# Swapping residues in an antibody Fv against a HigA antidote protein

The target is a HigA-family addiction module antidote protein from Desulfarculaceae.

Target sequence: MYQKETPHPMHPGHVLLDQYLLPQQETISRLARRMKVPQGMLQRVVNGESPLCRALAHKLAQHYDQPVDYWLRLQVRYDQ

Starting Fv, numbered sequentially along each chain: VH: QVQLQQPGAELVKPGASVKLSCKASGYTFTYYGIHWVKQRPGHGLEWIGEIYPESGRTNYNEKIQKKATLTADKSSSTAFMQLSSLTSEDSAVYYCARKDSSRSLDVWGAGTTVTVSS VL: DILLTQSPAILSVSPGERVSFSCRASQSVEYFLHWYQQRTNGSPRLLIKYINRLESGIPSRFSGSGSGTDFTLSINSVESEDIANYYCQQFLSLPLTFGSGTKLEIK

In silico complex, binder last:
Amino acid sequence: MYQKETPHPMHPGHVLLDQYLLPQQETISRLARRMKVPQGMLQRVVNGESPLCRALAHKLAQHYDQPVDYWLRLQVRYDQ
Amino acid sequence: QVQLQQPGAELVKPGASVKLSCKASGYTFTYYGIHWVKQRPGHGLEWIGEIYPESGRTNYNEKIQKKATLTADKSSSTAFMQLSSLTSEDSAVYYCARKDSSRSLDVWGAGTTVTVSS
Amino acid sequence: DILLTQSPAILSVSPGERVSFSCRASQSVEYFLHWYQQRTNGSPRLLIKYINRLESGIPSRFSGSGSGTDFTLSINSVESEDIANYYCQQFLSLPLTFGSGTKLEIK
């Protein structure tokens, strides 16, 4: 019987990728342009390589018409 | 003792529907994704779809005929897949699996064998 | 759909031999490829993530390599418990797809 380390929860950037970008065939460059955020920063978040910062979380919540703390809550879960 | 518990078998008639359950235990259900995968005898693995229990959002494999409806009940930590209008082509083992931060299916249920016969 | 073709369908080797499993994608999947093992009457089990990252609890005799369209899973010294089907899986685009599978048999 193995001892398995608990993997991290879904990264909020992967939630964005899997639940929003891929099913809508939305590109990172187009989304970054519409939200007026740097493309490289969005790419790193979508890759799970950087945390989803507060500024981006507010822009995403506004863009997708979600509660303002939705993406922040996902980042907090990931970091724990 | 992370696990996904599935009933072992379901015997159903052609044309009927069946609702398959996948009960999560040993982890926080809303922190991870749940995927469903079909395996017919002598065939490989076919992705049916996924649900993110936190939001209830779903993605389905659009390259196959839609038979499945995915839901999740946060209060019971259970994901469900309803299969409708069953035919012999739907006889298969159906797995649920958890998706983690690596976007990999790291925990699998034992599978439910669905047999469609008259 | 991104088609994953695994060949051959069956590998038959002696205990202790090195074996390699081939997975070829119909278009680049970049580095978004996982490997799974499925023993007879068992569920799939995650072996390797992102081409070459060994999952926790998987023996070090397993390894992965490749990129883009051509990927390899290797077992450096096959043991009897490795009798199983092996599947690659891409996760670059929807729908998620699995390879056709390769069955490992021990002579």

All structures and outcomes here are computed predictions, and experiments might show something different.

1. Is predicted binding lower or higher after heavy-chain Y31L? Lower. Like tyrosine, leucine in this CDR-H1 position rests against target P9 and R77 and keeps a backbone hydrogen bond with target M10. Elsewhere, heavy-chain D100 leaves target P7, and light-chain E55 loses its salt bridge to target K4. The local contacts do not explain the decline. The starting design remains the parent, the best design so far and the basis for the next round.

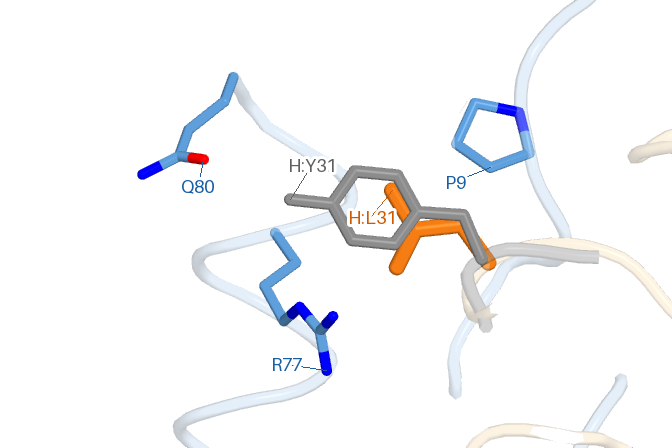
Heavy-chain Y31L beside target P9, R77 and Q80, with the old side chain gray, the new one orange and target residues blue. Only one of the repeated predictions is pictured each time, with dashes for its possible hydrogen bonds; a bond that most other predictions lack is treated as absent in the text.

2. How do heavy-chain K99H and R103H alter recognition of the target? Predicted recognition worsens greatly. In the parent, both CDR-H3 residues form salt bridges to target D18, with K99 also against target M10 and R103 against target H14 and L17. The variant cannot be placed reliably. Histidine is shorter and mostly neutral, so lost charge pairing is a likely cause, though neither swap is isolated.

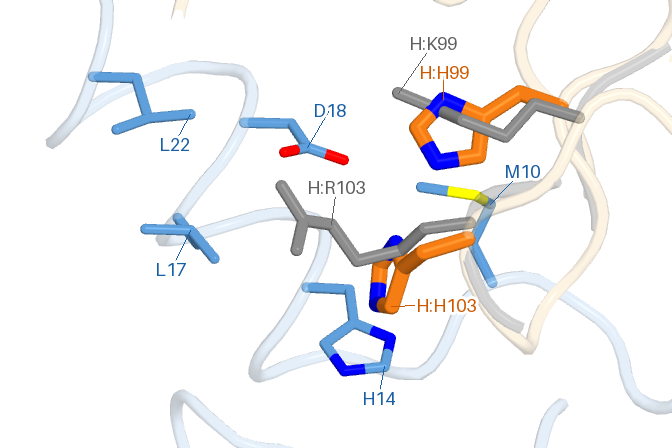
Heavy-chain K99H and R103H overlaid on the parent's pose near target M10, H14, L17 and D18.

3. Is heavy-chain D100S likely to hurt the interaction? Yes, it is predicted to hurt. The CDR-H3 aspartate lies against target P7, whereas serine only grazes target M10. The hydrogen bond from heavy-chain Y32 moves from the backbone of target P7 to that of H8, heavy-chain S101 loses its backbone-to-backbone bond with target H8, and heavy-chain Y52 leaves target M10. Aspartate may help hold the loop in register.

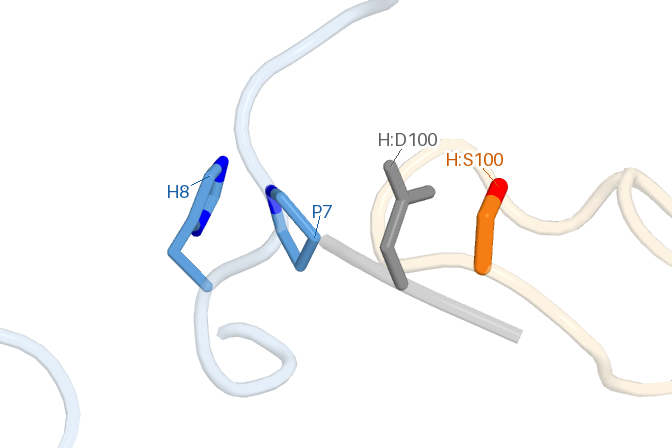
Heavy-chain D100S beside target P7 and H8.

4. If you try heavy-chain Y32D, what outcome would you anticipate? A steep decline in predicted binding. This CDR-H1 tyrosine covers target H8 and P9 and hydrogen-bonds to the backbone of target P7. With aspartate, no dependable arrangement emerges, probably because a small charged group cannot replace a ring against this proline-rich loop.

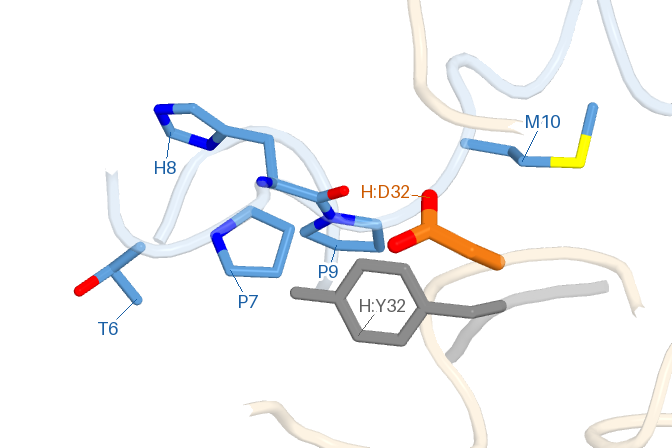
Heavy-chain Y32D along target residues T6 to M10.

5. How do heavy-chain R57K and light-chain Y31W change affinity? They are predicted to lower it sharply. In CDR-H2, lysine keeps arginine's contacts with target Q19 and Y20, including the hydrogen bond to the Q19 backbone. In CDR-L1, tyrosine brushes target N47 and E49, while tryptophan makes no lasting contact. Heavy-chain Q1 newly meets target M1. These modest changes neither explain the large drop nor single out a swap.

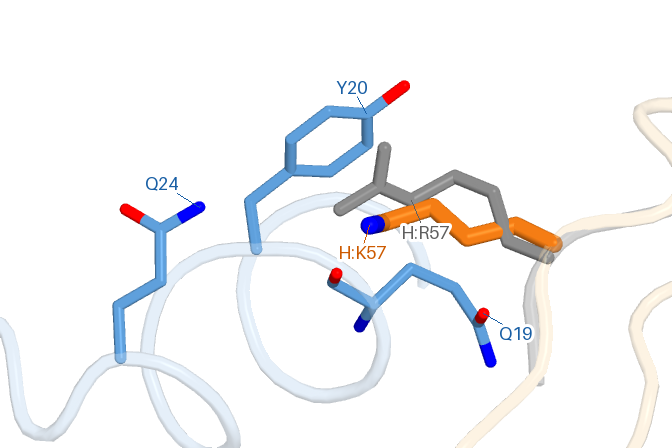
Heavy-chain R57K beside target Q19, Y20 and Q24.

6. Is modelled binding lower or higher after light-chain Y50F? Much lower. The CDR-L2 tyrosine just reaches target H14, and phenylalanine has no consistent contact. Heavy-chain E50 also loses its hydrogen bond to target Q19. Only a hydroxyl is removed, and the contacts leave the size of the effect unexplained.

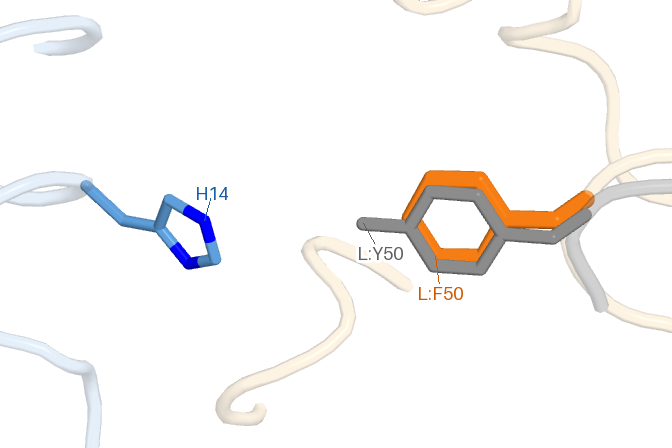
Light-chain Y50F near target H14.

7. How do heavy-chain Y31S and R57T alter recognition? It worsens markedly in the prediction. Serine keeps target P9 and the backbone bond with M10 but loses R77. Threonine hydrogen-bonds to target Q19 without lying along Q19 and Y20 as arginine does. Heavy-chain D100 also leaves target P7, and heavy-chain S101 loses a hydrogen bond to target H8. The shorter side chains plausibly cover too little surface, though their shares are unknown.

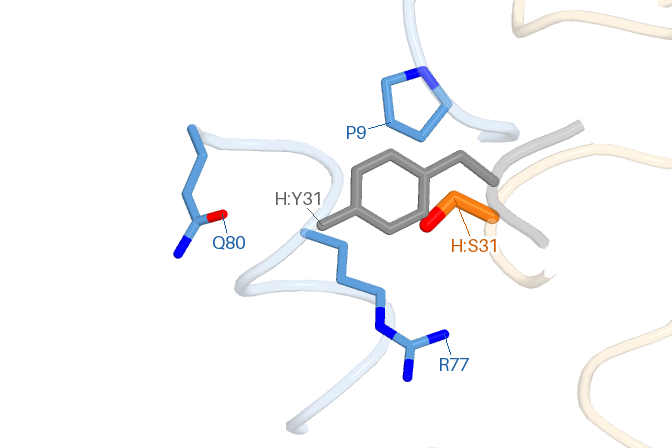
Heavy-chain Y31S beside target P9, R77 and Q80.

8. Are heavy-chain Y32F and R98H likely to hurt the interaction? No, they are predicted to help. Phenylalanine gives up the hydrogen bond to target P7 and lies against P7, H8 and P9. At the base of CDR-H3, histidine settles onto target P7, which arginine only skims. As the pose shifts, heavy-chain V2 and Y27 also meet that proline, and heavy-chain R103 presses against target D18. Hydrogen bonds from heavy-chain Y31 to target M10 and heavy-chain E50 to target Q19 disappear, as does heavy-chain Y52's contact with target M10. Enclosing the proline may outweigh these losses. Credit belongs to the pair, and both swaps enter the parent.

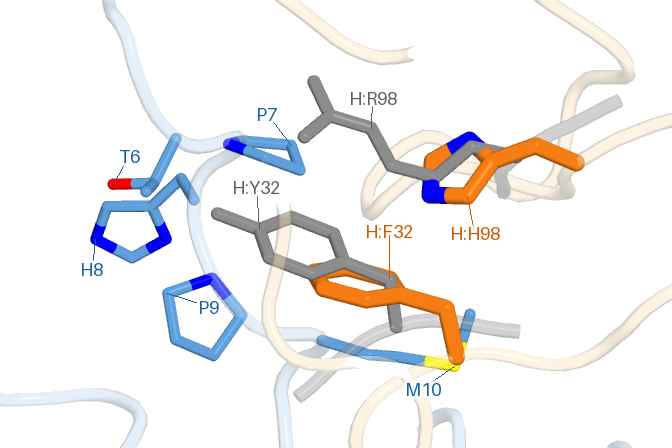
Heavy-chain Y32F and R98H along target residues T6 to M10.

9. What would you anticipate from heavy-chain F32I? A large decline in computed binding. Phenylalanine spans target P7, H8 and P9, while the isoleucine variant has no trustworthy placement. Together with round 4, this suggests that the site needs a flat aromatic ring and that being nonpolar is not enough.

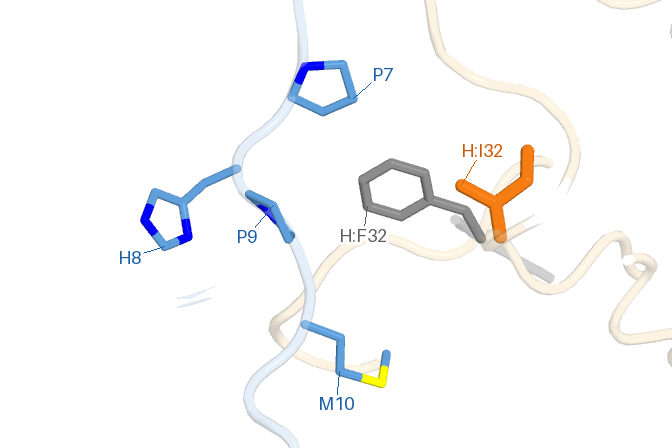
Heavy-chain F32I overlaid on the parent's pose along target P7 to M10.

10. How does heavy-chain Y31R change affinity? It is expected to lower it greatly. Tyrosine touches target P9 and R77, whereas arginine keeps only R77 and brings a positive charge close to it. The pose shifts, and heavy-chain K99 leaves target M10. Charge repulsion and the lost proline contact probably both contribute.

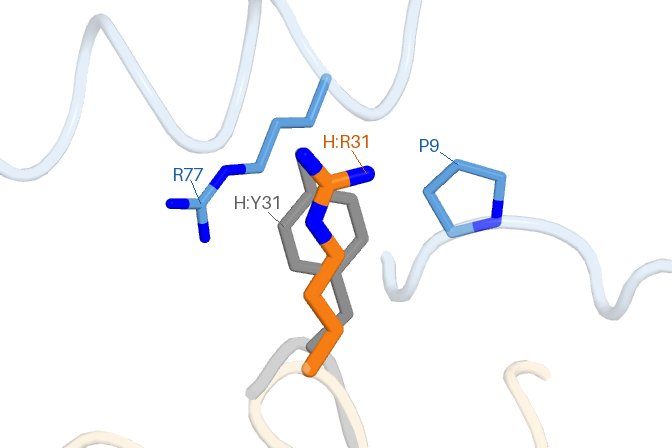
Heavy-chain Y31R beside target P9 and R77.

11. Is predicted binding lower or higher after heavy-chain Y52W? Neither; it is essentially the same. The CDR-H2 tyrosine touches target Q19, and the larger tryptophan also reaches target M10 and D18. The extra contact brings no evident benefit, so the parent keeps tyrosine.

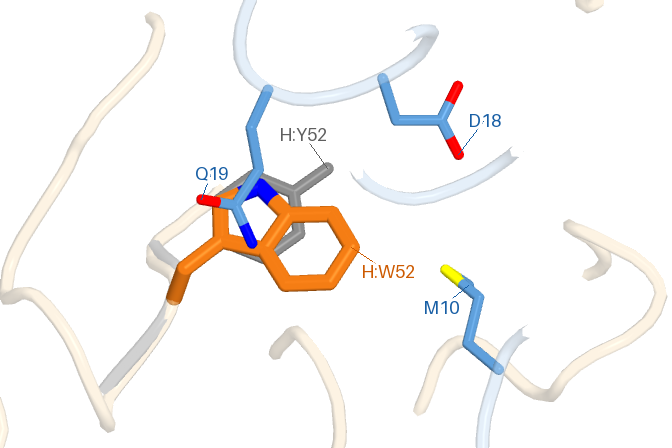
Heavy-chain Y52W beside target M10, D18 and Q19.

12. How do heavy-chain Y52R and R57L alter recognition? Modelled recognition becomes far worse. In the parent, tyrosine rests on target Q19, while arginine hydrogen-bonds to that residue's backbone and touches target Y20. The variant's position is uncertain. Losing the ring, the hydrogen-bond donor at position 57, or both could be responsible.

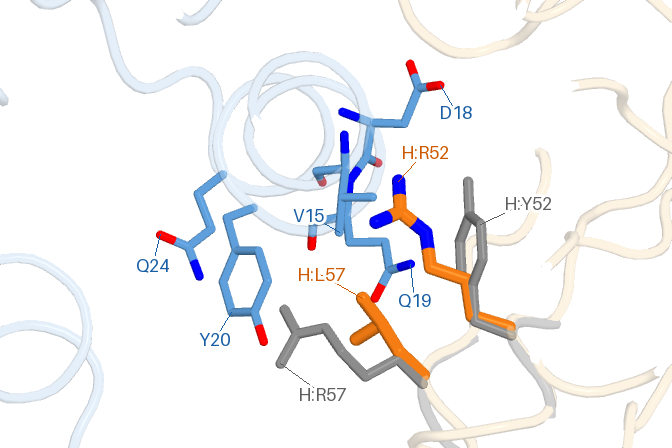
Heavy-chain Y52R and R57L overlaid on the parent's pose near target D18, Q19 and Y20.

13. Is heavy-chain R103W likely to hurt the interaction? Yes, severely, according to the prediction. Arginine runs along target H14, L17 and D18 and pairs with the charge of D18. Tryptophan supplies bulk without charge and yields no reliable complex. As in round 2, the salt bridge appears important.

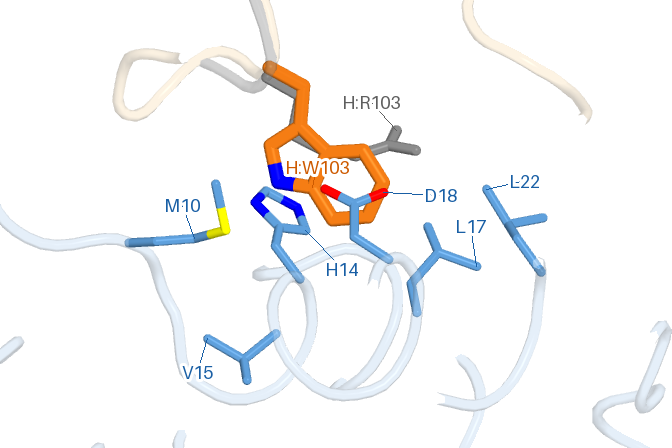
Heavy-chain R103W overlaid on the parent's pose near target H14, L17 and D18.

14. If you try heavy-chain S101D, what would you anticipate? An improvement in predicted binding. The CDR-H3 serine hydrogen-bonds to the backbone of target H8. Aspartate instead touches target M10, bonds to the backbone of target H11, and bonds to target H14 through both side chain and backbone. Heavy-chain F32 gains contact with target M10 as heavy-chain K99 loses it. The carboxylate, a good hydrogen-bond acceptor, probably anchors the loop better. This swap joins the parent.

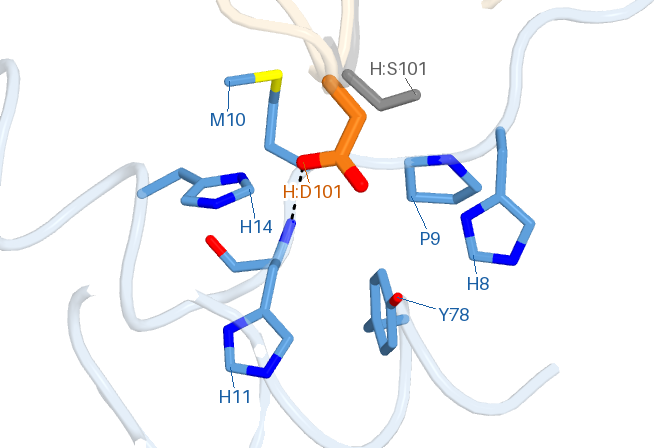
Heavy-chain S101D among target H8, M10, H11 and H14.

15. How do heavy-chain Y31K and N59Y change affinity? They are predicted to lower it steeply. In the parent, Y31 meets target P9 and R77, and N59 in CDR-H2 meets target P23. The variant finds no convincing fit. Lysine may repel target R77, echoing round 10, but the bulkier residue at position 59 could also be at fault.

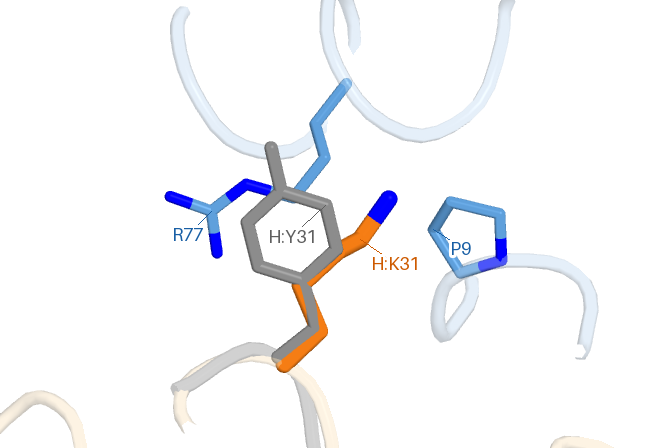
Heavy-chain Y31K overlaid on the parent's pose near target P9 and R77.

The best design overall comes from round 14 and carries heavy-chain Y32F, R98H and S101D. It is predicted to bind better than the start, with a confidently modelled interface.

Final Fv: VH: QVQLQQPGAELVKPGASVKLSCKASGYTFTYFGIHWVKQRPGHGLEWIGEIYPESGRTNYNEKIQKKATLTADKSSSTAFMQLSSLTSEDSAVYYCAHKDDSRSLDVWGAGTTVTVSS VL: DILLTQSPAILSVSPGERVSFSCRASQSVEYFLHWYQQRTNGSPRLLIKYINRLESGIPSRFSGSGSGTDFTLSINSVESEDIANYYCQQFLSLPLTFGSGTKLEIK

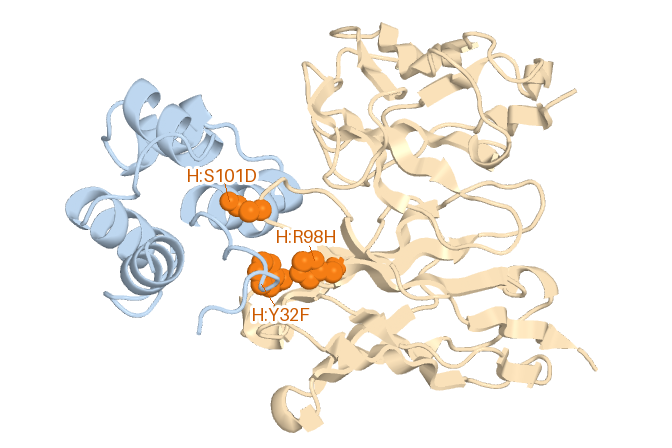
The whole final complex, with the target pale blue, the binder pale orange and side chains that differ from the start as orange spheres.

Along the target's P7 to M10 loop, the predictions favor rings: heavy-chain Y31 against target P9 and R77, and heavy-chain F32 with H98 around target P7, supported by heavy-chain V2 and Y27. They favor aspartate at heavy-chain 101 for hydrogen bonds to target H11 and H14, and long, positive side chains at heavy-chain 99 and 103 for target D18. Near target Q19 and Y20, they support tyrosine or tryptophan at heavy-chain 52 and keeping heavy-chain R57, although that arginine is only ever replaced alongside another swap. Heavy-chain E54 pairs with target R77, while heavy-chain N59 and light-chain L94 cover target P23.

The predictions argue against losing the ring at heavy-chain 31 or 32, placing positive charge beside target R77, and removing it beside target D18. They also favor leaving heavy-chain D100 and light-chain Y50 alone, even though neither makes much direct contact in the final complex.